# Fitting a nanobody to a bacterial glyoxalase-family protein

The surface this nanobody covers combines β-strands bearing aromatic, aliphatic and polar side chains with a helical stretch and loops containing proline and methionine. It belongs to a bacterial protein of the glyoxalase/bleomycin resistance/extradiol dioxygenase family.

Target sequence: MEKLKPYLMFNGDCEEAVNFYKTCFNGEIAILRRYGDSPMEVPETQKNKILHVELQFWGGSILASDQMDSAESSKTANSSIQLSLGFEDPLKMEKTFNCLKQDGQVTMELKEQFWGEKFGMLTDKFGIKWMFNCPKKESA

Starting nanobody: QVQLVESGGGLVQVGGSLRLSCVVSGSTFIHDIVGWYRQAPGKRREMVADIFIFDMTKYAGSVKGRFTISRDNAKKTSYLQMNNVKPEDTGVYYCRLWDGRDYWGQGTQVTVSS

In silico complex, binder last:
Amino acid sequence: MEKLKPYLMFNGDCEEAVNFYKTCFNGEIAILRRYGDSPMEVPETQKNKILHVELQFWGGSILASDQMDSAESSKTANSSIQLSLGFEDPLKMEKTFNCLKQDGQVTMELKEQFWGEKFGMLTDKFGIKWMFNCPKKESA
Amino acid sequence: QVQLVESGGGLVQVGGSLRLSCVVSGSTFIHDIVGWYRQAPGKRREMVADIFIFDMTKYAGSVKGRFTISRDNAKKTSYLQMNNVKPEDTGVYYCRLWDGRDYWGQGTQVTVSS
Repeated sequence: MEKLKPYLMFNGDCEEAVNFYKTCFNGEIAILRRYGDSPMEVPETQKNKILHVELQFWGGSILASDQMDSAESSKTANSSIQLSLGFEDPLKMEKTFNCLKQDGQVTMELKEQFWGEKFGMLTDKFGIKWMFNCPKKESA
Repeated sequence: QVQLVESGGGLVQVGGSLRLSCVVSGSTFIHDIVGWYRQAPGKRREMVADIFIFDMTKYAGSVKGRFTISRDNAKKTSYLQMNNVKPEDTGVYYCRLWDGRDYWGQGTQVTVSS
């Protein structure tokens, strides 16, 4: 089954970020490769940085890496991309939201919207933008 | 099965240009490191250039500013543009792919003549 996998670029804090997401999503790191284990010649300060990591959670994946120290960051596009998390369980949504908001910025409080879904938005402490939605249960 | 096929080698005059290609099959390619290595007669194989995702590149000091590595992910192909070649650039050029394991091509000969 074809799946979309976002690829996130970090500037030296990829491992911290991915471990944070692993905790918040209760995920699993499936692949982790460091620059020092690769044939790429890098300074000592880069050897422990993440060349490539795959975090698996909820049947999907996030891919990530650290930029090389001398790489220009102009390729990092904050082009209005946000990662949307859909939930069936509002308690799981609230728990995840509260985890990801730590040391970040809530940009829309998690609450029921006029269209009937519970919705919220935040930018996490690593600068990744998240949206949260959960359909309202049917009225009895 | 991963396979690497180099092409584009040959005779080139000092100060001239040559473009090498490496076509990769049997890998996902885009998350792998692709590199070019060379071996002169009687010498060890040495790194020339590496490229990873988002055009993160590294070059040997002896070729920096003269050679450019690039990749075309749709064609699963890496290129080595060799400009202003020197006699010391003569050798067999090998494509390398690394996905946690090493894969090598058969090599293509580059001969720089005066």

All structures and outcomes here are computed, so they are plausible predictions that no experiment has checked. Residues are numbered sequentially along each chain, without an antibody scheme, and belong to the binder unless marked as the target's. Each candidate is made from the running best and compared with it.

## H31Y

Problem: H31 in CDR1 rests against target Y7 and H52. Does tyrosine reduce affinity?

Solution: No, it raises predicted affinity, and H31Y is carried forward. Tyrosine keeps both contacts and adds target L63, so the longer side chain probably covers more hydrophobic strand surface.

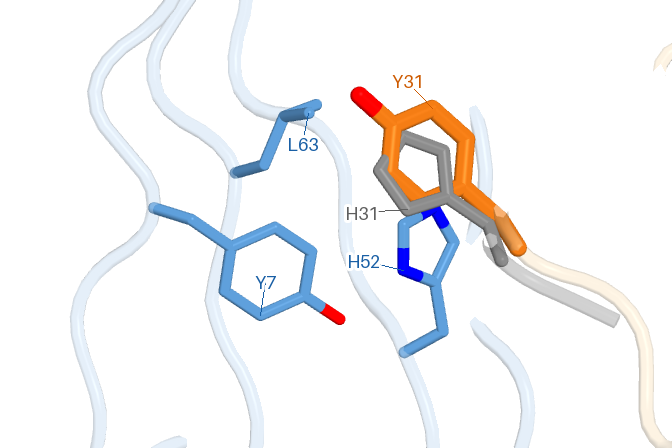
H31Y beside target Y7, H52 and L63, with the old side chain gray, the new one orange and target residues blue. Throughout, dashed lines are the polar contacts of just the one model drawn; a bond that most other predictions lack is treated as absent in the text.

## W98S

Problem: W98 in CDR3 lies against target R33, D37, S38, P39 and L51. Would the serine variant bind better or worse?

Solution: Far worse, the model predicts. It finds no reliable binding pose, probably because serine cannot replace the broad ring spanning these residues.

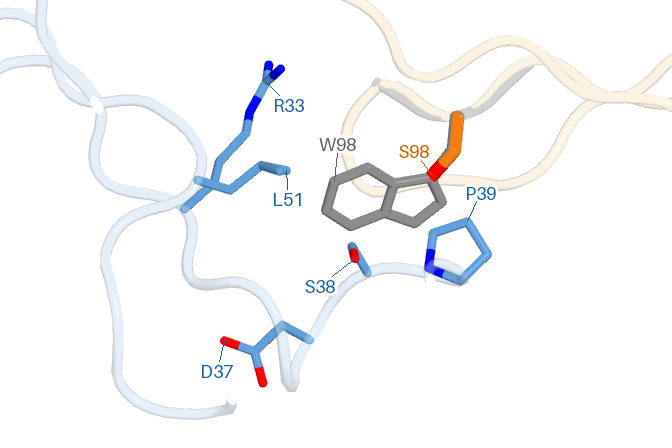
W98S laid onto the earlier pose, with target R33, D37, S38, P39 and L51.

## Y31R

Problem: Y31 touches target Y7, H52 and L63. Is the arginine variant a tighter or looser binder?

Solution: Much looser in prediction, with no dependable placement on the target. A flexible, charged side chain seems ill suited to this largely aromatic and nonpolar patch.

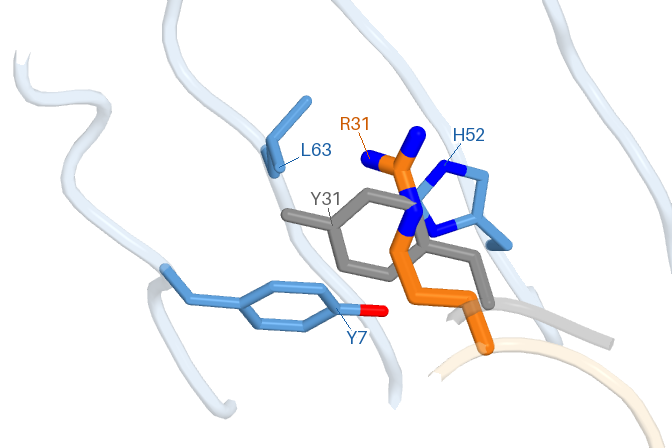
Y31R with target Y7, H52 and L63.

## F52W

Problem: F52 in CDR2 contacts target L51. Does tryptophan reduce affinity?

Solution: No, computed affinity stays about the same, and F52 remains. Tryptophan meets target Y35, M40 and M68 instead, while W98 loses target L51. The gains and losses may cancel.

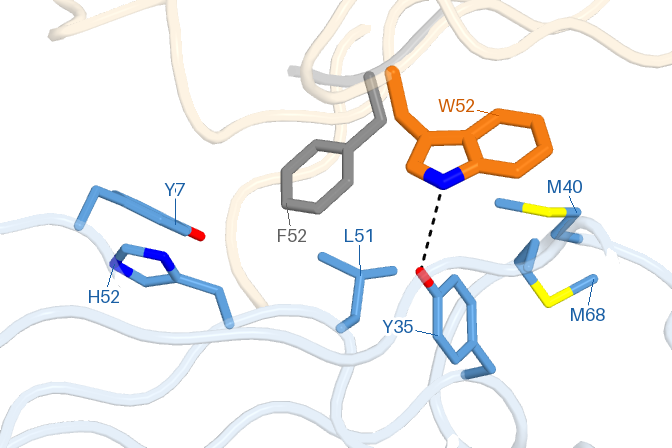
F52W amid target Y35, M40, L51 and M68.

## I53S

Problem: I53 in CDR2 leans on target Y7. Would the serine variant bind better or worse?

Solution: Worse, by prediction. Serine makes no lasting target contact, and W98 loses target L51. The target's tyrosine ring likely needs a larger nonpolar partner.

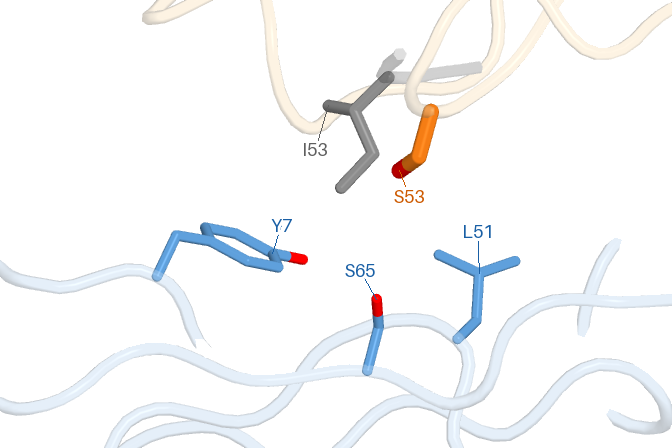
I53S with target Y7, L51 and S65.

## F54Y

Problem: F54 in CDR2 sits against target Y7 and M9. Does tyrosine make binding tighter or looser?

Solution: Looser, according to the model, which cannot place this variant with confidence. The only addition is a hydroxyl, which may be costly to bury here.

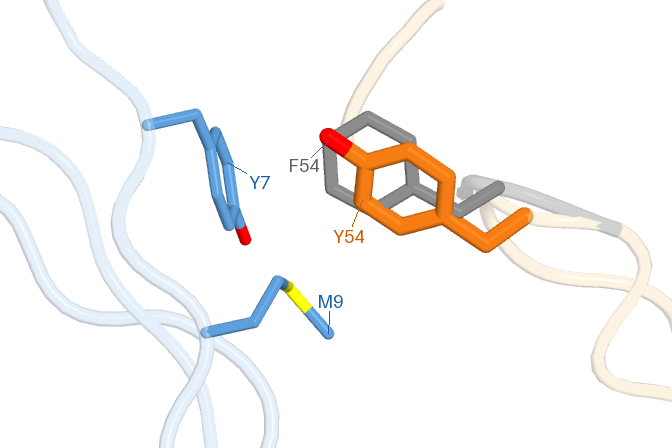
F54Y with target Y7 and M9.

## I33V

Problem: I33 in CDR1 touches target P39, M40 and L51. Does valine reduce affinity?

Solution: No, predicted affinity rises, and I33V joins the running best. Valine keeps target P39 and M40 but releases target L51. The Y31 backbone gains a hydrogen bond to target R33, M47 reaches target E41, and F52 reaches target H52. The trimmed side chain may let its neighbours settle differently.

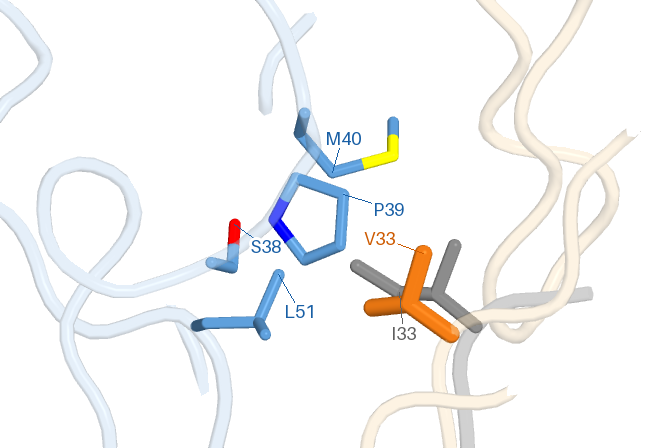
I33V with target S38, P39, M40 and L51.

## D50A+W98N

Problem: D50 in CDR2 contacts target P39 and M40, while W98 spans target R33, D37, S38, P39 and L51. With alanine and asparagine respectively, would binding be better or worse?

Solution: Predicted binding is far worse, and no trustworthy pose emerges. Given W98S, losing tryptophan is a plausible cause, but the two substitutions cannot be separated here.

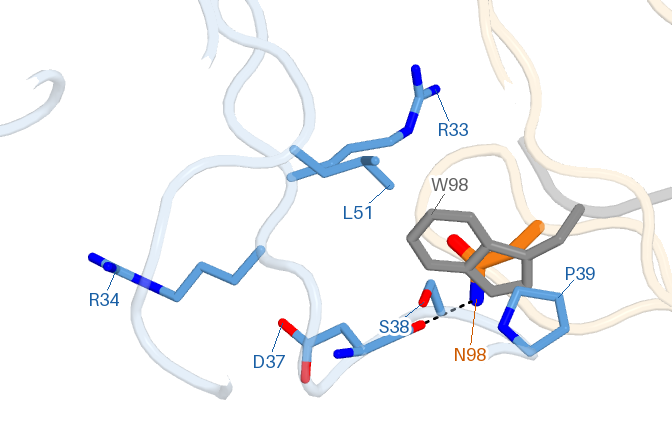
W98N with target R33, R34, D37, S38, P39 and L51.

## D32T+T57V

Problem: D32 in CDR1 forms a salt bridge with target R33, and T57 in CDR2 grazes target M40 and M68. Is the candidate with threonine at 32 and valine at 57 tighter or looser?

Solution: Tighter in the model, so both substitutions are kept. T32 has no persistent target contact, and V57 still only brushes the methionines. The contacts do not explain the gain, and neither substitution can take the credit alone.

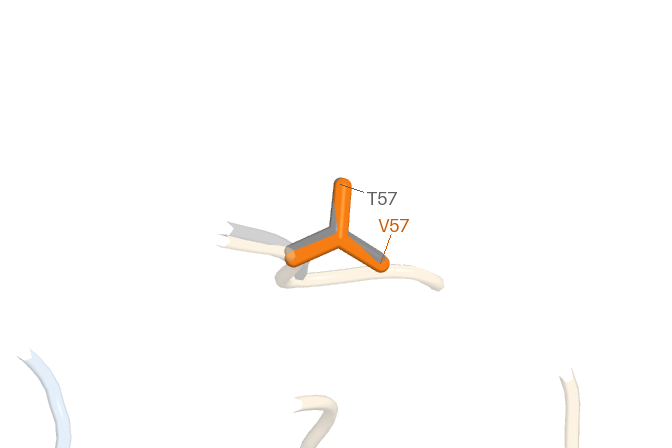
T57V, with no target residue close enough to draw.

## V33P+V57T

Problem: V33 rests on target P39 and M40, and V57 skims target M40 and M68. Does proline at 33, with threonine restored at 57, reduce affinity?

Solution: Yes, computed affinity falls. P33 touches target M40 and L51, and T57 holds no stable contact. F52 moves from target H52 to target Y35, M40 and M68, M47 leaves target E41, and D99 loses its backbone hydrogen bond to target R33. Proline may distort the backbone, though the reversion could also contribute.

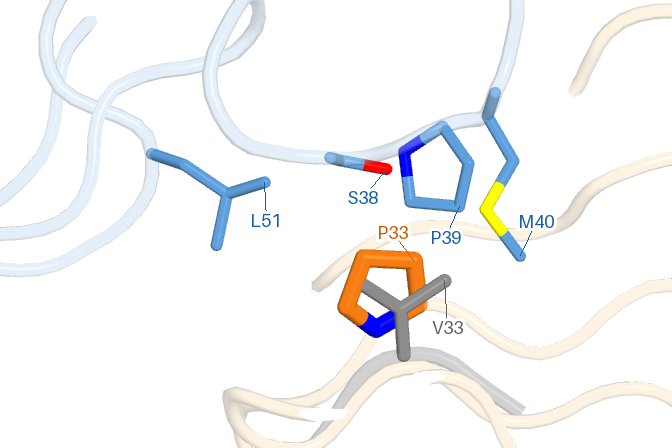
V33P with target S38, P39, M40 and L51.

## V33L

Problem: V33 contacts target P39 and M40. Would the leucine variant bind better or worse?

Solution: Neither: predicted binding is about the same, so valine stays. Leucine keeps both contacts, while M47 loses target E41. Since leucine is as large as isoleucine, shape probably matters here as well as size.

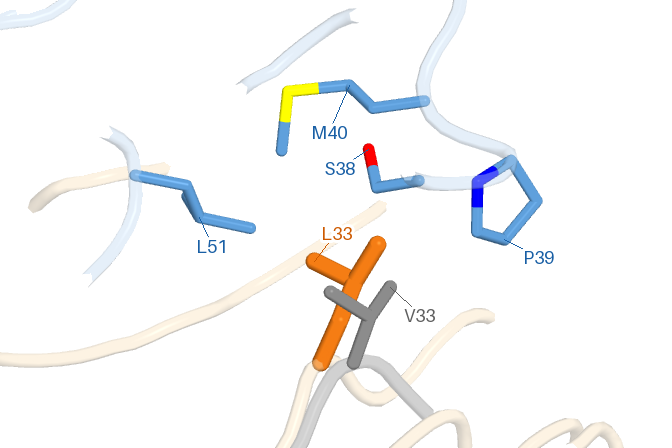
V33L with target S38, P39, M40 and L51.

## R96V

Problem: R96 in CDR3 presses against target P39. Is the valine variant tighter or looser?

Solution: Far looser, as modelled. V96 scarcely reaches target P39 and M40, and V33 trades target P39 for target L51. F52 shifts from target H52 to target Y35 and M40, and M47 loses target E41. Arginine's long side chain may hold the target loop in register with the binder.

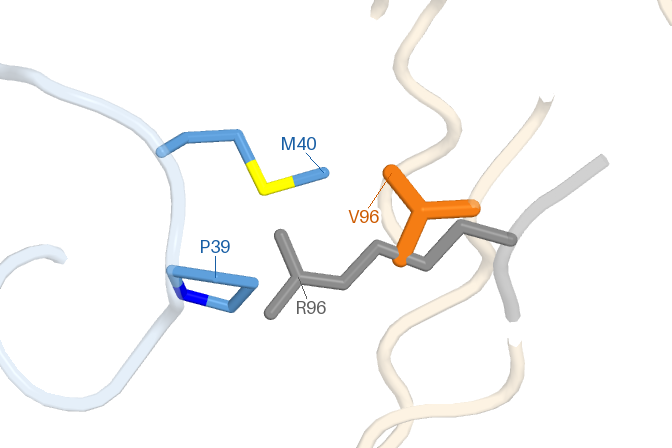
R96V with target P39 and M40.

## Y31I+I51F

Problem: Y31 covers target Y7, H52 and L63, while I51 in CDR2 just brushes target M40. Does isoleucine at 31 with phenylalanine at 51 reduce affinity?

Solution: Yes, it is predicted to. I31 retains only target H52, F51 remains marginal, and M56 gains target Y35. Reduced coverage at 31 is a likely cause, although neither substitution is tested alone.

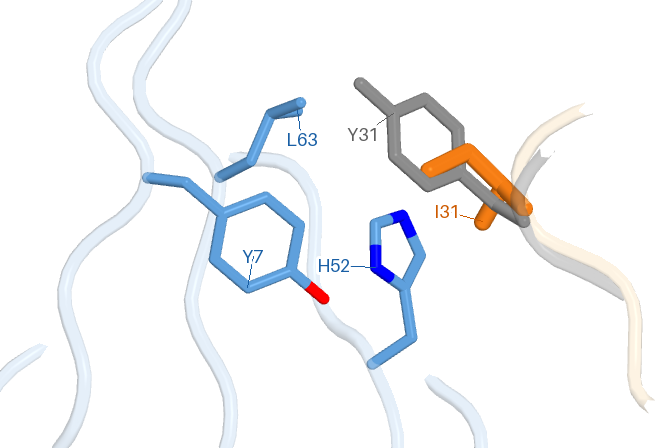
Y31I with target Y7, H52 and L63.

## F54W

Problem: F54 meets target Y7 and M9. Would the tryptophan variant bind better or worse?

Solution: About the same in prediction, and F54 stays. Tryptophan keeps both partners, and M56 picks up target Y35. A larger ring fits, suggesting that tyrosine's difficulty lies in its hydroxyl.

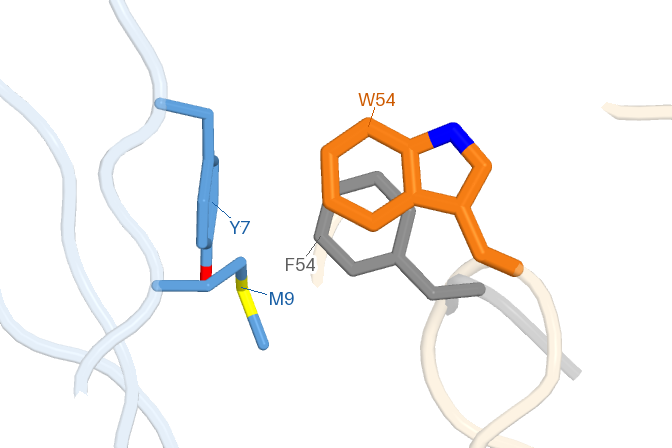
F54W with target Y7 and M9.

## I53Y

Problem: I53 touches target Y7. Does tyrosine give a tighter or looser binder?

Solution: Looser, the model predicts. Tyrosine still touches target Y7, so the contacts leave the drop unexplained. Together with I53S, it suggests a preference for a medium-sized aliphatic side chain.

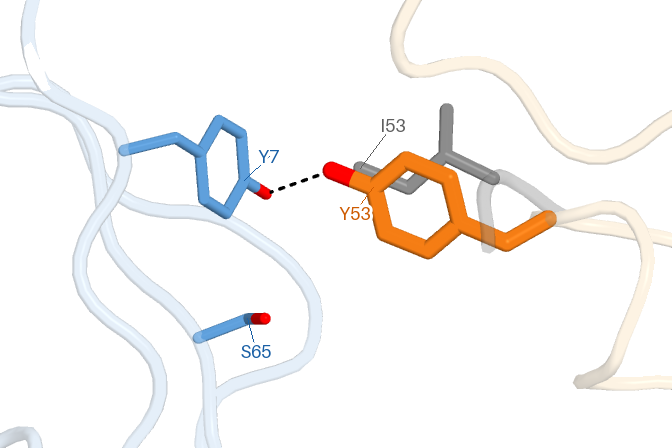
I53Y with target Y7 and S65.

## M56L

Problem: M56 in CDR2 lies against target M68. Does leucine reduce affinity?

Solution: No, expected affinity is essentially unchanged, and methionine remains. Leucine touches target Y35, M40 and M68. Either nonpolar side chain seems adequate, and wider contact brings no clear benefit.

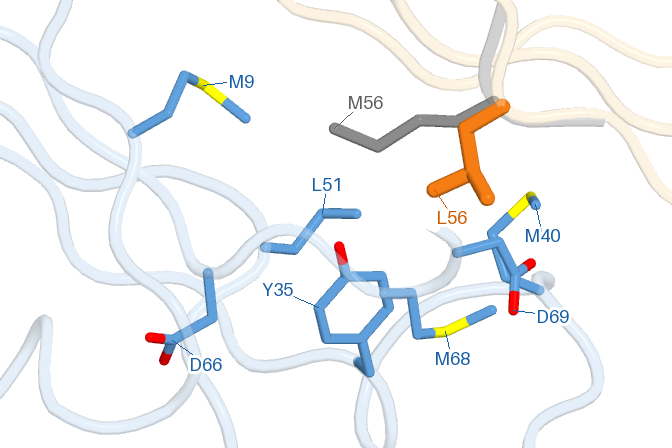
M56L among target residues including Y35, M40 and M68.

## I51L

Problem: I51 makes only glancing contact with target M40. Would the leucine variant bind better or worse?

Solution: Better, by prediction, and I51L is carried forward. Leucine is just as peripheral. M56 gains target Y35, while M47 loses target E41 and F54 loses target Y7. These changes offer no clear explanation, though leucine may adjust how CDR2 sits.

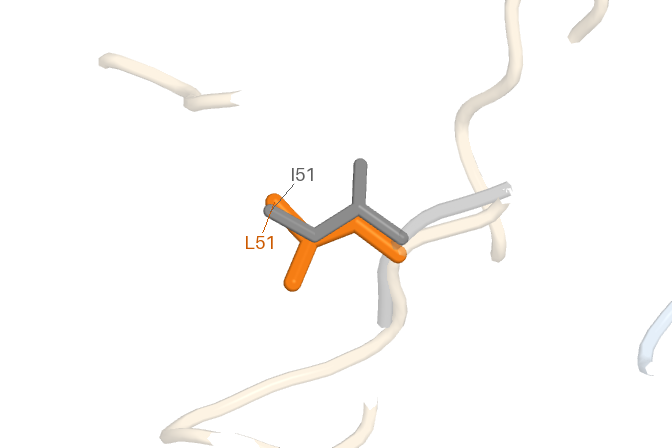
I51L, with no target residue near enough to show.

## V33Y

Problem: V33 sits on target P39 and M40. Is the tyrosine variant tighter or looser?

Solution: Looser in the model, so valine stays. Tyrosine keeps both contacts, but M56 loses target Y35. The bulky ring may nudge neighbouring residues out of place.

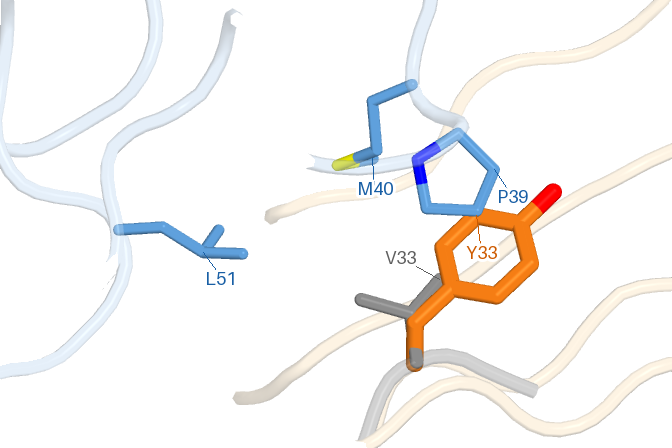
V33Y with target P39, M40 and L51.

## The resulting design

The overall best is H31Y+D32T+I33V+I51L+T57V. It is predicted to bind far better than the starting nanobody, with moderate confidence in the modelled interface.

Final sequence: QVQLVESGGGLVQVGGSLRLSCVVSGSTFIYTVVGWYRQAPGKRREMVADLFIFDMVKYAGSVKGRFTISRDNAKKTSYLQMNNVKPEDTGVYYCRLWDGRDYWGQGTQVTVSS

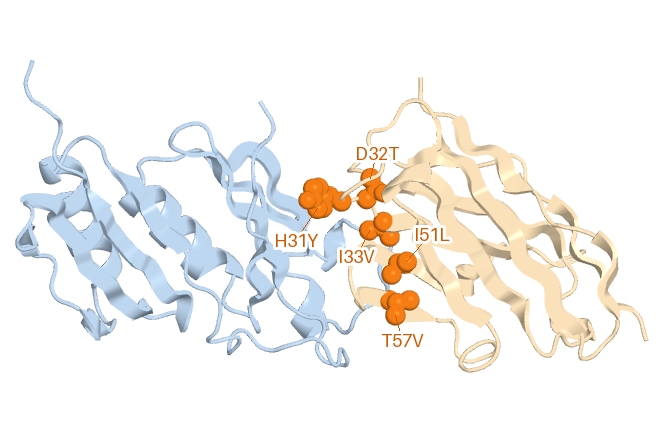
The final complex, with the target pale blue, the binder pale orange and side chains that differ from the start as orange spheres.

## What this target wants

The predictions favor mostly nonpolar packing across two areas. On the target's strands, they favor tyrosine at binder position 31 against target Y7, H52 and L63, isoleucine at 53 against target Y7, and phenylalanine or tryptophan at 54 by target M9. Around target P39, they favor the broad ring of W98, the reach of R96, and valine or leucine at 33. The D99 backbone adds a hydrogen bond to target R33.

Position 52 accepts phenylalanine or tryptophan, and 56 accepts methionine or leucine. Leucine at 51 and the T32/V57 pair improve predicted binding despite little direct contact, and with that pair the D32 salt bridge is dispensable.

The predictions argue most strongly against shrinking W98 or R96 and against arginine at 31. They also disfavor serine at 53 and tyrosine at 33, 53 or 54. Proline at 33 and isoleucine at 31 are suspect, although each appears only alongside another substitution.